# Substitutions in a minibinder against a dipteran FGGY carbohydrate kinase domain

The starting design is a 65-residue minibinder that lies against a helix and a strand of its target, a dipteran carbohydrate kinase FGGY N-terminal domain-containing protein.

Target: MQSANETYLGLDLSTQKLKAVLLNANLENVAHAEVKFDSDLPEFRTTGGVNAGTAKNEYYVQPVMWIKALDMVLDRIVVQGADLSTVVALSGSAQQHGSLYWS

Starting design: MYIRAEADEEKGTATLIIYKDGEELKVTIDLSELDKPKEIEKENKTGKNKLRGVISKNSFFFLIS

Co-folded model of the target and the binder:
């Protein structure tokens, strides 16, 4: 499956947003999109991408928000005109702050 | 091909849905089981489309073939 037209979809989950990038075989960015949690998913009522916990200095994230963000960013990159038919790999990574937890 | 993701908040699951070659491939992942890496392998009914890889709390890597 080694073809010059194969593409790779990378996902970067940060505290405040989910970012998607479509890379060609030369690792060049051929499409990208992002979803900002506070503004694009206001139903979760986050500030800085998190919700306040019950104790002081405790914060949490609802994992369902991340999944909805994933679906939204996949839609946005396709709306940009990306052709996912050549995608052979989908990968992602997440960075979390030390006092963050999920419910 | 297109890819969707759905969440089931009550079950605590996420479902990745891949539509390729007129067929659907669904993988459901229990988000509570990601304390350690979980290997995933799923084929469609005809065996023409396959997803495999690994997922954990902090990362995932899937191959679509």
């Amino acid at each position: 499956m080694q073809s010059a037209n194969e593409t790779y979809l990378g996902l970067d989950l940060s505290t405040q947003k989910l970012k998607a990038v479509l890379l060609n075989a030369n690792l060049e960015n051929v499409a990208h999109a992002e979803v900002k949690f506070d503004s694009d998913l206001p139903e979760f009522r986050t500030t800085g991408g998190v919700n306040a916990g019950t104790a002081k200095n405790e914060y949490y994230v609802q994992p369902v928000m991340w999944i909805k963000a994933l679906d939204m960013v996949l839609d946005r990159i396709v709306v940009q005109g990306a052709d996912l038919s050549t995608v052979v790999a989908l990968s992602g990574s997440a960075q979390q702050h030390g006092s963050l937890y999920w419910s | 091909m297109y890819i969707r993701a759905e969440a089931d908040e009550e079950k605590g699951t996420a479902t990745l849905i891949i539509y390729k070659d007129g067929e659907e491939l669904k993988v459901t992942i229990d988000l509570s089981e990601l304390d350690k890496p979980k290997e995933i392998e799923k084929e469609n009914k005809t065996g023409k489309n396959k997803l495999r890889g690994v997922i954990s709390k902090n990362s995932f890597f899937f191959l679509i073939s």

The binder's first strand follows the target helix from Val64 to Leu74, while its sixth strand and the preceding loop form backbone hydrogen bonds with target Val88, Leu90, Gly92 and Ala94. All structures and binding outcomes here come from computation, not experiment. Substitutions always refer to the binder.

## p.Arg4Asp and p.Phe62Val

This pair is predicted to diminish binding sharply, and the variant cannot be placed reliably. Binder Arg4 forms a salt bridge with target Asp71, which aspartate would probably repel. Binder Phe62 bonds to target Leu90 through its backbone, so the ring's role is less obvious.

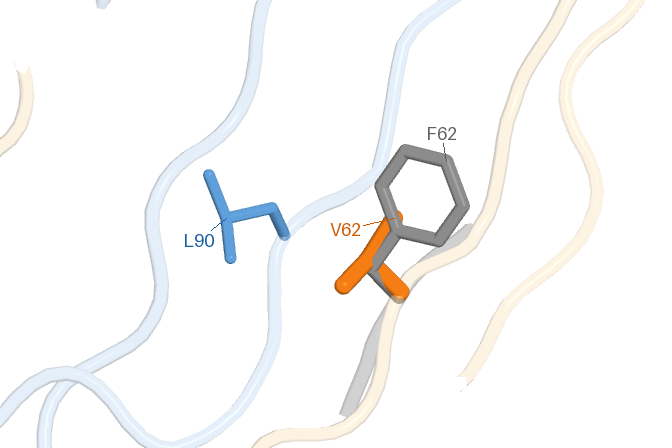
Close-up of p.Phe62Val by target Leu90, with the old side chain gray, the new one orange and target residues blue. Throughout, dashed lines are the polar contacts of just the one model drawn; the text counts only contacts that most of the models share.

## p.Glu6Lys and p.Pro37Lys

Together, these lysines are predicted to diminish binding greatly. Binder position 6 only grazes target Ile67 either way, and loop position 37 stays off the interface. The contacts do not explain the loss.

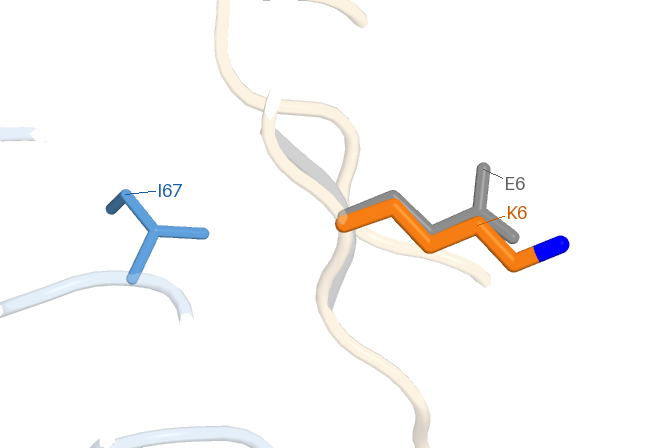
The p.Glu6Lys site beside target Ile67.

## p.Met1Leu and p.Phe61Tyr

Predicted binding diminishes steeply, with no dependable arrangement of the complex. In the starting design, Met1 rests on target Leu84, Ser85 and Val87, and Phe61 on target Ala89 and Ser91. Either the branched leucine or the added hydroxyl could be responsible.

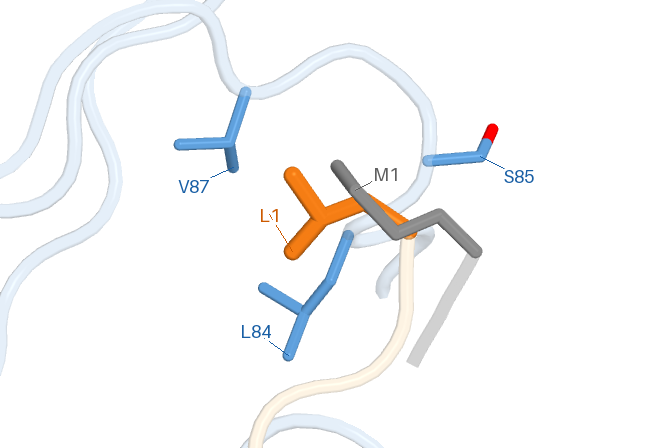
The p.Met1Leu site with target Leu84, Ser85 and Val87.

## p.Asn58His and p.Ile64Leu

Binding is predicted to stay about the same, and neither substitution is kept. Binder positions 58 and 64 retain their backbone bonds to target Ala94 and Val88, which need no particular side chain. The leucine adds contact with target Val87, Val88 and Leu90, without evident benefit.

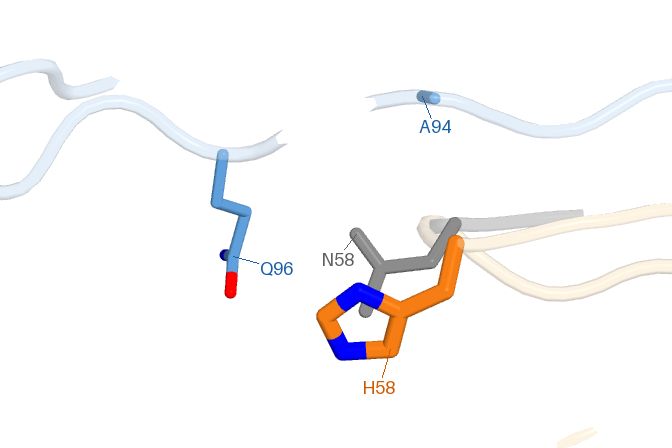
The p.Asn58His site near target Ala94 and Gln96.

## p.Met1Arg and p.Ala14Gly

This variant is predicted to boost binding and becomes the working design. Binder residue 1 leaves the target loop around Leu84 for the helix, where arginine forms salt bridges with Asp71 and Asp75. Binder Tyr2 and Ile3 now meet that loop, while Gly14 gives up most of alanine's contact with target Ile67. Charge pairing may help, though neither substitution is tested alone.

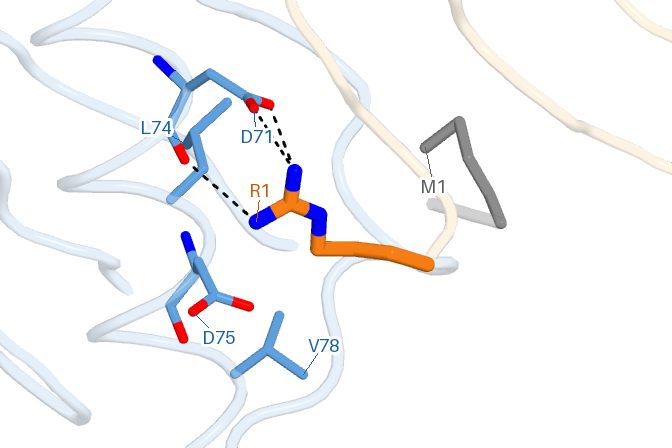
The p.Met1Arg site with target Asp71, Leu74, Asp75 and Val78, the old binder overlaid on the new pose.

## p.Tyr2Asp and p.Gly14Leu

These substitutions are predicted to diminish binding heavily. Binder Leu14 restores contact with target Ile67, but Asp2 brings a negative charge close to target Asp83, and binder Arg1 loses its hydrogen bond to the target Asp71 backbone. Repulsion plausibly contributes.

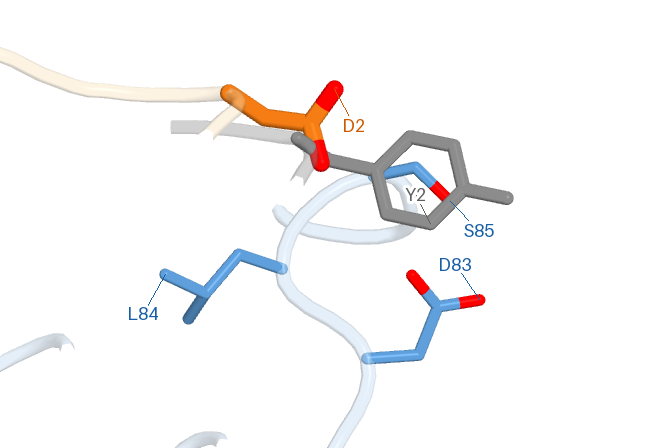
The p.Tyr2Asp site by target Asp83, Leu84 and Ser85.

## p.Gly12Met and p.Ser32Asn

Predicted binding is essentially unchanged, so the working design stands. Binder Gly12 only brushes target Val64, whereas methionine reaches target Pro63. Loop position 32 makes no lasting contact with either side chain.

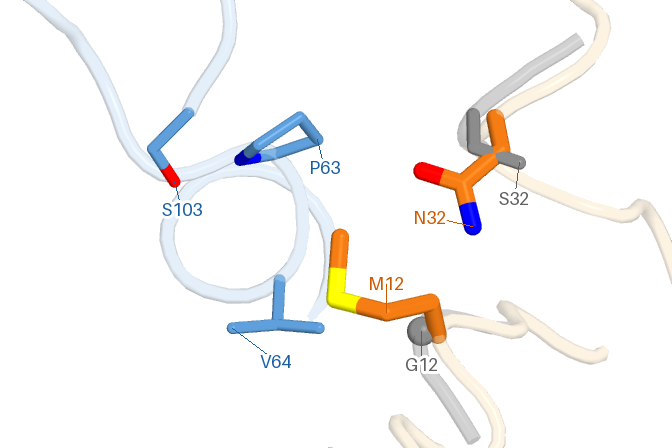
The p.Gly12Met and p.Ser32Asn sites with target Pro63, Val64 and Ser103.

## p.Glu9Phe and p.Leu31Pro

Here binding is predicted to diminish drastically, and the binder's placement becomes uncertain. Phenylalanine cannot replace the salt bridge from binder Glu9 to target Lys68. Proline removes the leucine that covers target Pro63, Val64 and Ile67, and may also distort the binder's loop.

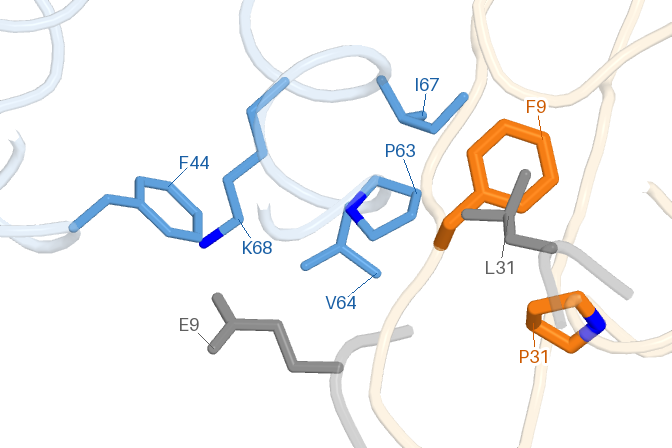
The p.Glu9Phe and p.Leu31Pro sites with target Phe44, Pro63, Val64, Ile67 and Lys68, the variant overlaid on the earlier pose.

## p.Ala5Leu and p.Phe62Leu

The two leucines are predicted to diminish binding. Binder position 5 keeps its hold on target Leu70 and Asp71 and adds Ile67, while position 62 keeps its backbone bond to target Leu90. The contacts offer no clear cause.

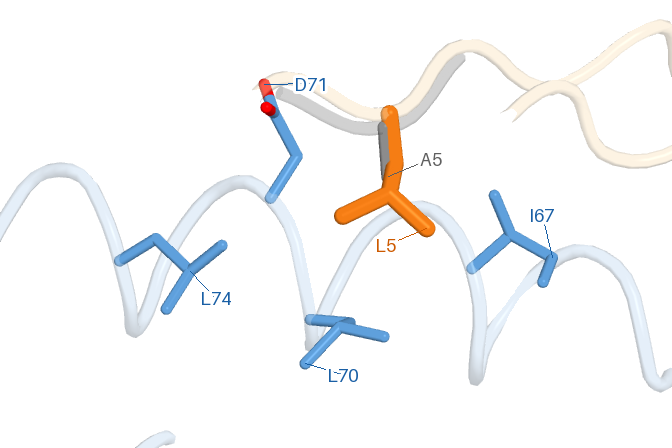
The p.Ala5Leu site against target Ile67, Leu70, Asp71 and Leu74.

## p.Gly12Met and p.Asn44Thr

This combination is predicted to boost binding, and both substitutions join the working design. Binder Met12 again reaches target Pro63, a nonpolar contact unavailable to glycine, while loop position 44 has no persistent contact before or after. Since methionine gave no gain alongside p.Ser32Asn, that contact alone does not explain the result.

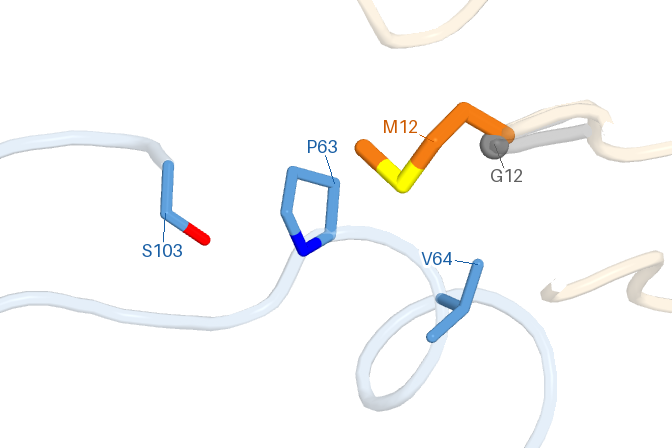
The p.Gly12Met site with target Pro63, Val64 and Ser103.

## p.Ala7Trp and p.Phe60Tyr

A large drop in binding is predicted. Binder Trp7 gains target Pro63 but loses Lys68, and neighboring Ala5 lets go of target Leu70 and Asp71, suggesting that bulk pushes the strand off the helix. Binder Tyr60 retains target Gly92 but loses phenylalanine's contacts with Leu11, Leu90 and Ser91.

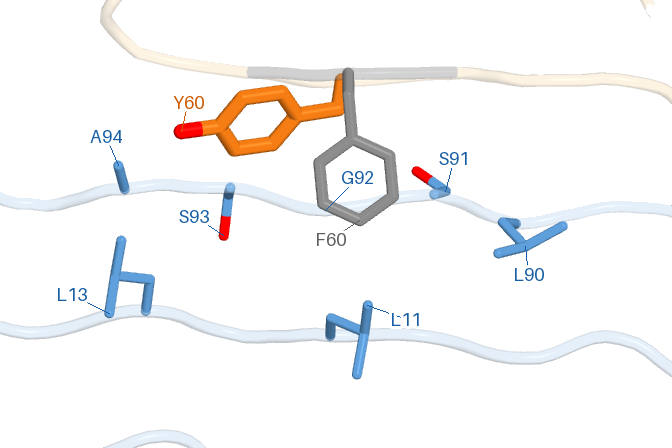
The p.Phe60Tyr site with target Leu11, Leu13 and Leu90 through Ala94.

## p.Thr13Ile and p.Phe62Tyr

The pair is predicted to diminish binding severely, leaving no trustworthy pose. Beforehand, binder Thr13 only skims target Val64, and Phe62 bonds to target Leu90 through its backbone. These contacts leave the loss unexplained, although every variant replacing Phe62 has fared worse.

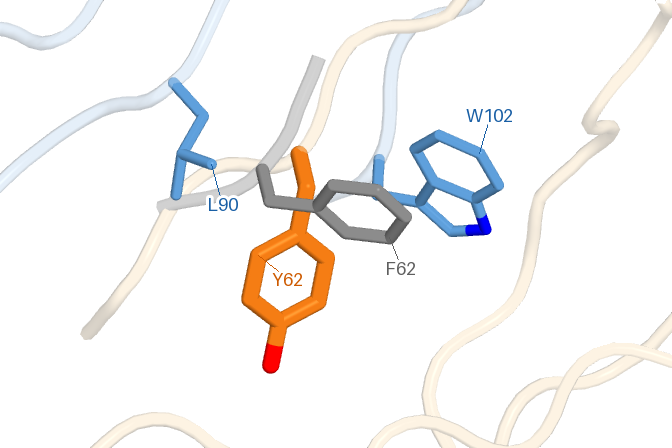
The p.Phe62Tyr site near target Leu90 and Trp102.

## p.Ile3Lys and p.Ile64Phe

Predicted binding diminishes greatly, and no convincing complex emerges. In the working design, both isoleucines lean on target Val87 and Leu90, with binder Ile3 also reaching target Leu74. This greasy patch probably suits neither a charge nor a bulky ring.

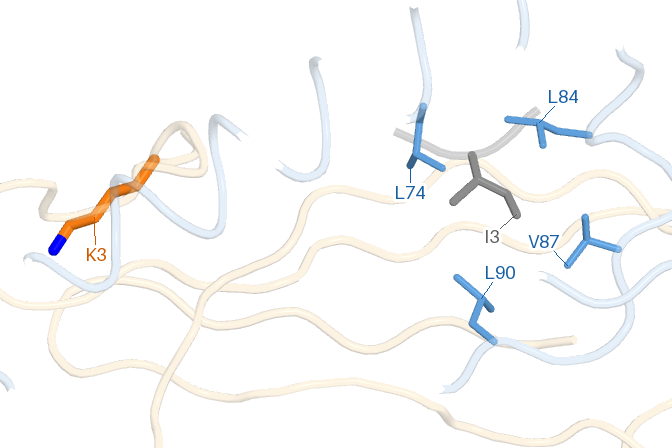
The p.Ile3Lys site with target Leu74, Leu84, Val87 and Leu90, the variant overlaid on the earlier pose.

## p.Ile3Leu and p.Phe60Tyr

These substitutions are predicted to diminish binding substantially. Binder Leu3 trades target Val87 for Leu84, and Tyr60 loses target Leu90, as it did before. Binder Arg4 regains its salt bridge to target Asp71, which apparently cannot offset the altered packing.

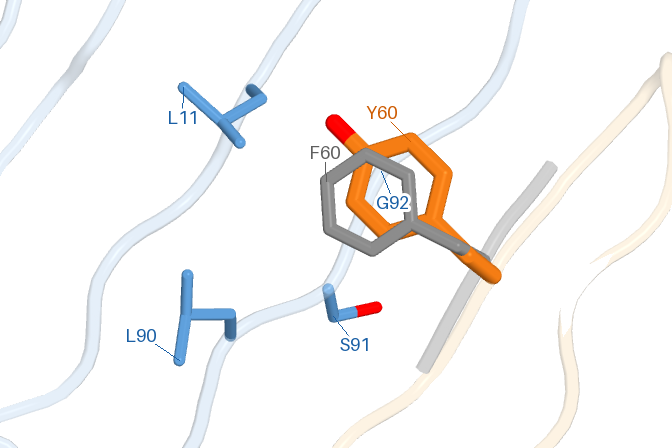
The p.Phe60Tyr site with target Leu11, Leu90, Ser91 and Gly92.

## p.Ala7Leu and p.Lys36Asn

Binding is predicted to diminish by a wide margin. Binder Leu7 exchanges target Val64 and Lys68 for Pro63, and binder Ile3, Ala5 and Leu31 each lose contact somewhere. Position 36 stays off the interface. As with tryptophan, crowding at position 7 is a reasonable inference.

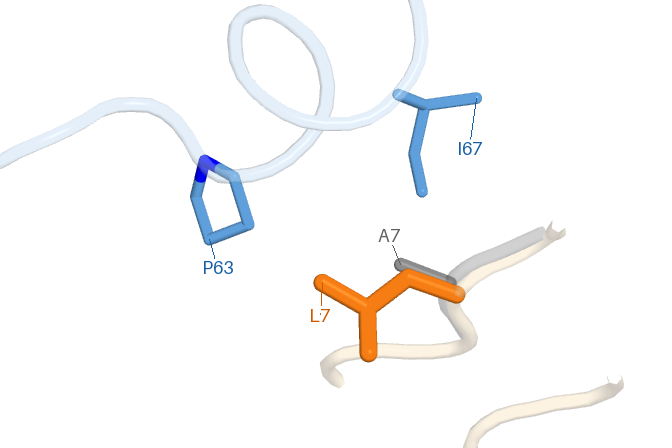
The p.Ala7Leu site with target Pro63 and Ile67, the old binder overlaid on the new pose.

## p.Tyr2Asp and p.Phe60Glu

The two acids are predicted to diminish binding sharply, with the pose left unresolved. Binder Tyr2 by now only grazes target Leu84 and Ser85, but Phe60 sits against target Leu11 and Leu90, where a carboxylate would probably be costly to bury.

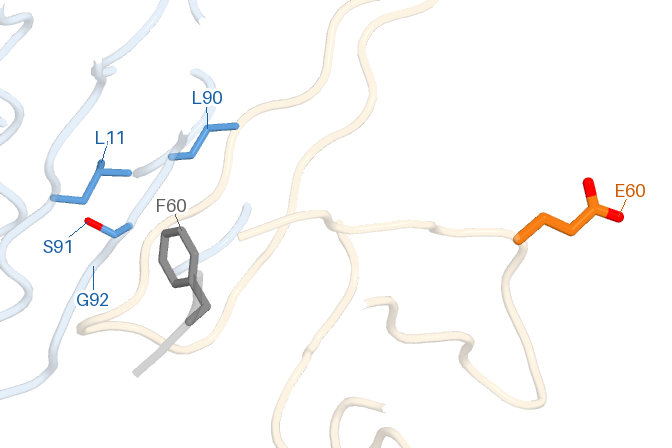
The p.Phe60Glu site with target Leu11, Leu90, Ser91 and Gly92, the variant overlaid on the earlier pose.

## p.Phe60Gln and p.Leu63Met

This variant is predicted to diminish binding greatly, and the binder moves on the target. Gln60 keeps the backbone bond to target Gly92 but none of the ring's packing, while binder Met63 gains contact with target Ala89. Even uncharged polarity seems ill suited to position 60.

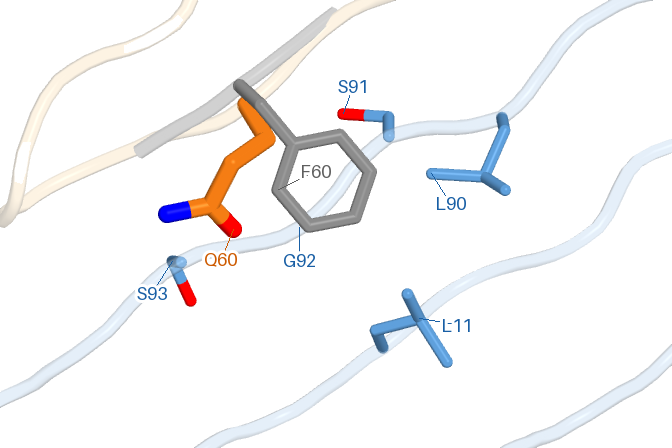
The p.Phe60Gln site with target Leu11 and Leu90 through Ser93.

## p.Arg4Tyr and p.Lys57Gln

Predicted binding again diminishes steeply. Binder position 4 loses its faint contact with target Asp71 and Leu74, and position 57 still just brushes target Ala94. The binder shifts and its Ile3 leaves target Leu90, for reasons these light contacts do not reveal.

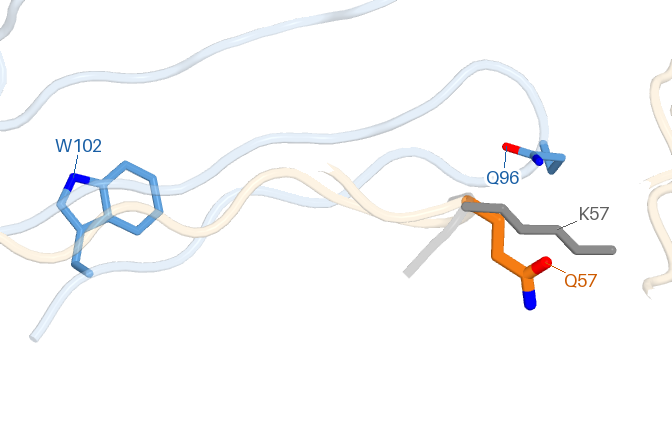
The p.Lys57Gln site near target Gln96 and Trp102.

## What this target wants from a binder

The best design carries p.Met1Arg, p.Gly12Met, p.Ala14Gly and p.Asn44Thr, and is predicted to bind far better than the start, with a confidently modelled interface.

Final design: RYIRAEADEEKMTGTLIIYKDGEELKVTIDLSELDKPKEIEKETKTGKNKLRGVISKNSFFFLIS

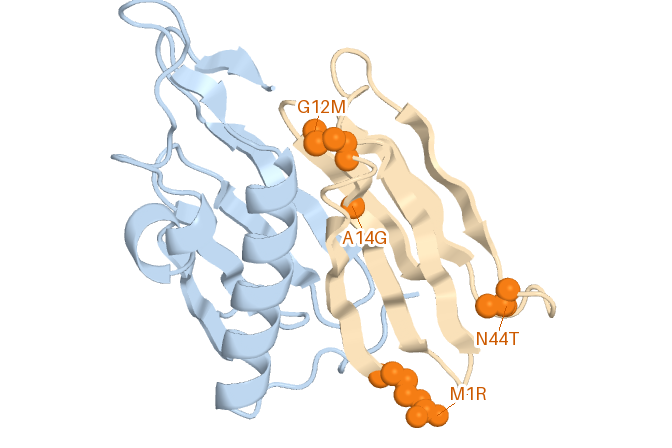
The final complex, with the target pale blue, the binder pale orange and side chains that differ from the start as orange spheres.

The predictions favor a binder strand bonded along target Val88 to Ala94, with nonpolar side chains beside it: Phe60 against target Leu11 and Leu90, and Ile3 and Ile64 against target Val87 and Leu90. Leucine is tolerated at binder position 64, and phenylalanine appears best kept at 61 and 62.

Along the target helix, they favor small binder side chains at positions 5 and 7, Glu9 opposite target Lys68, and Leu31 and Met12 over target Pro63. Binder Arg1 accompanies a gain, but in the final model it makes a backbone bond to target Ser85, so its earlier salt bridges may be dispensable.

The predictions argue against polar groups at binder position 60, bulk at 7, lysine at 3, and acids at 2 or 4, near target Asp83 and Asp71. Because substitutions always come in pairs here, each of these preferences remains an inference.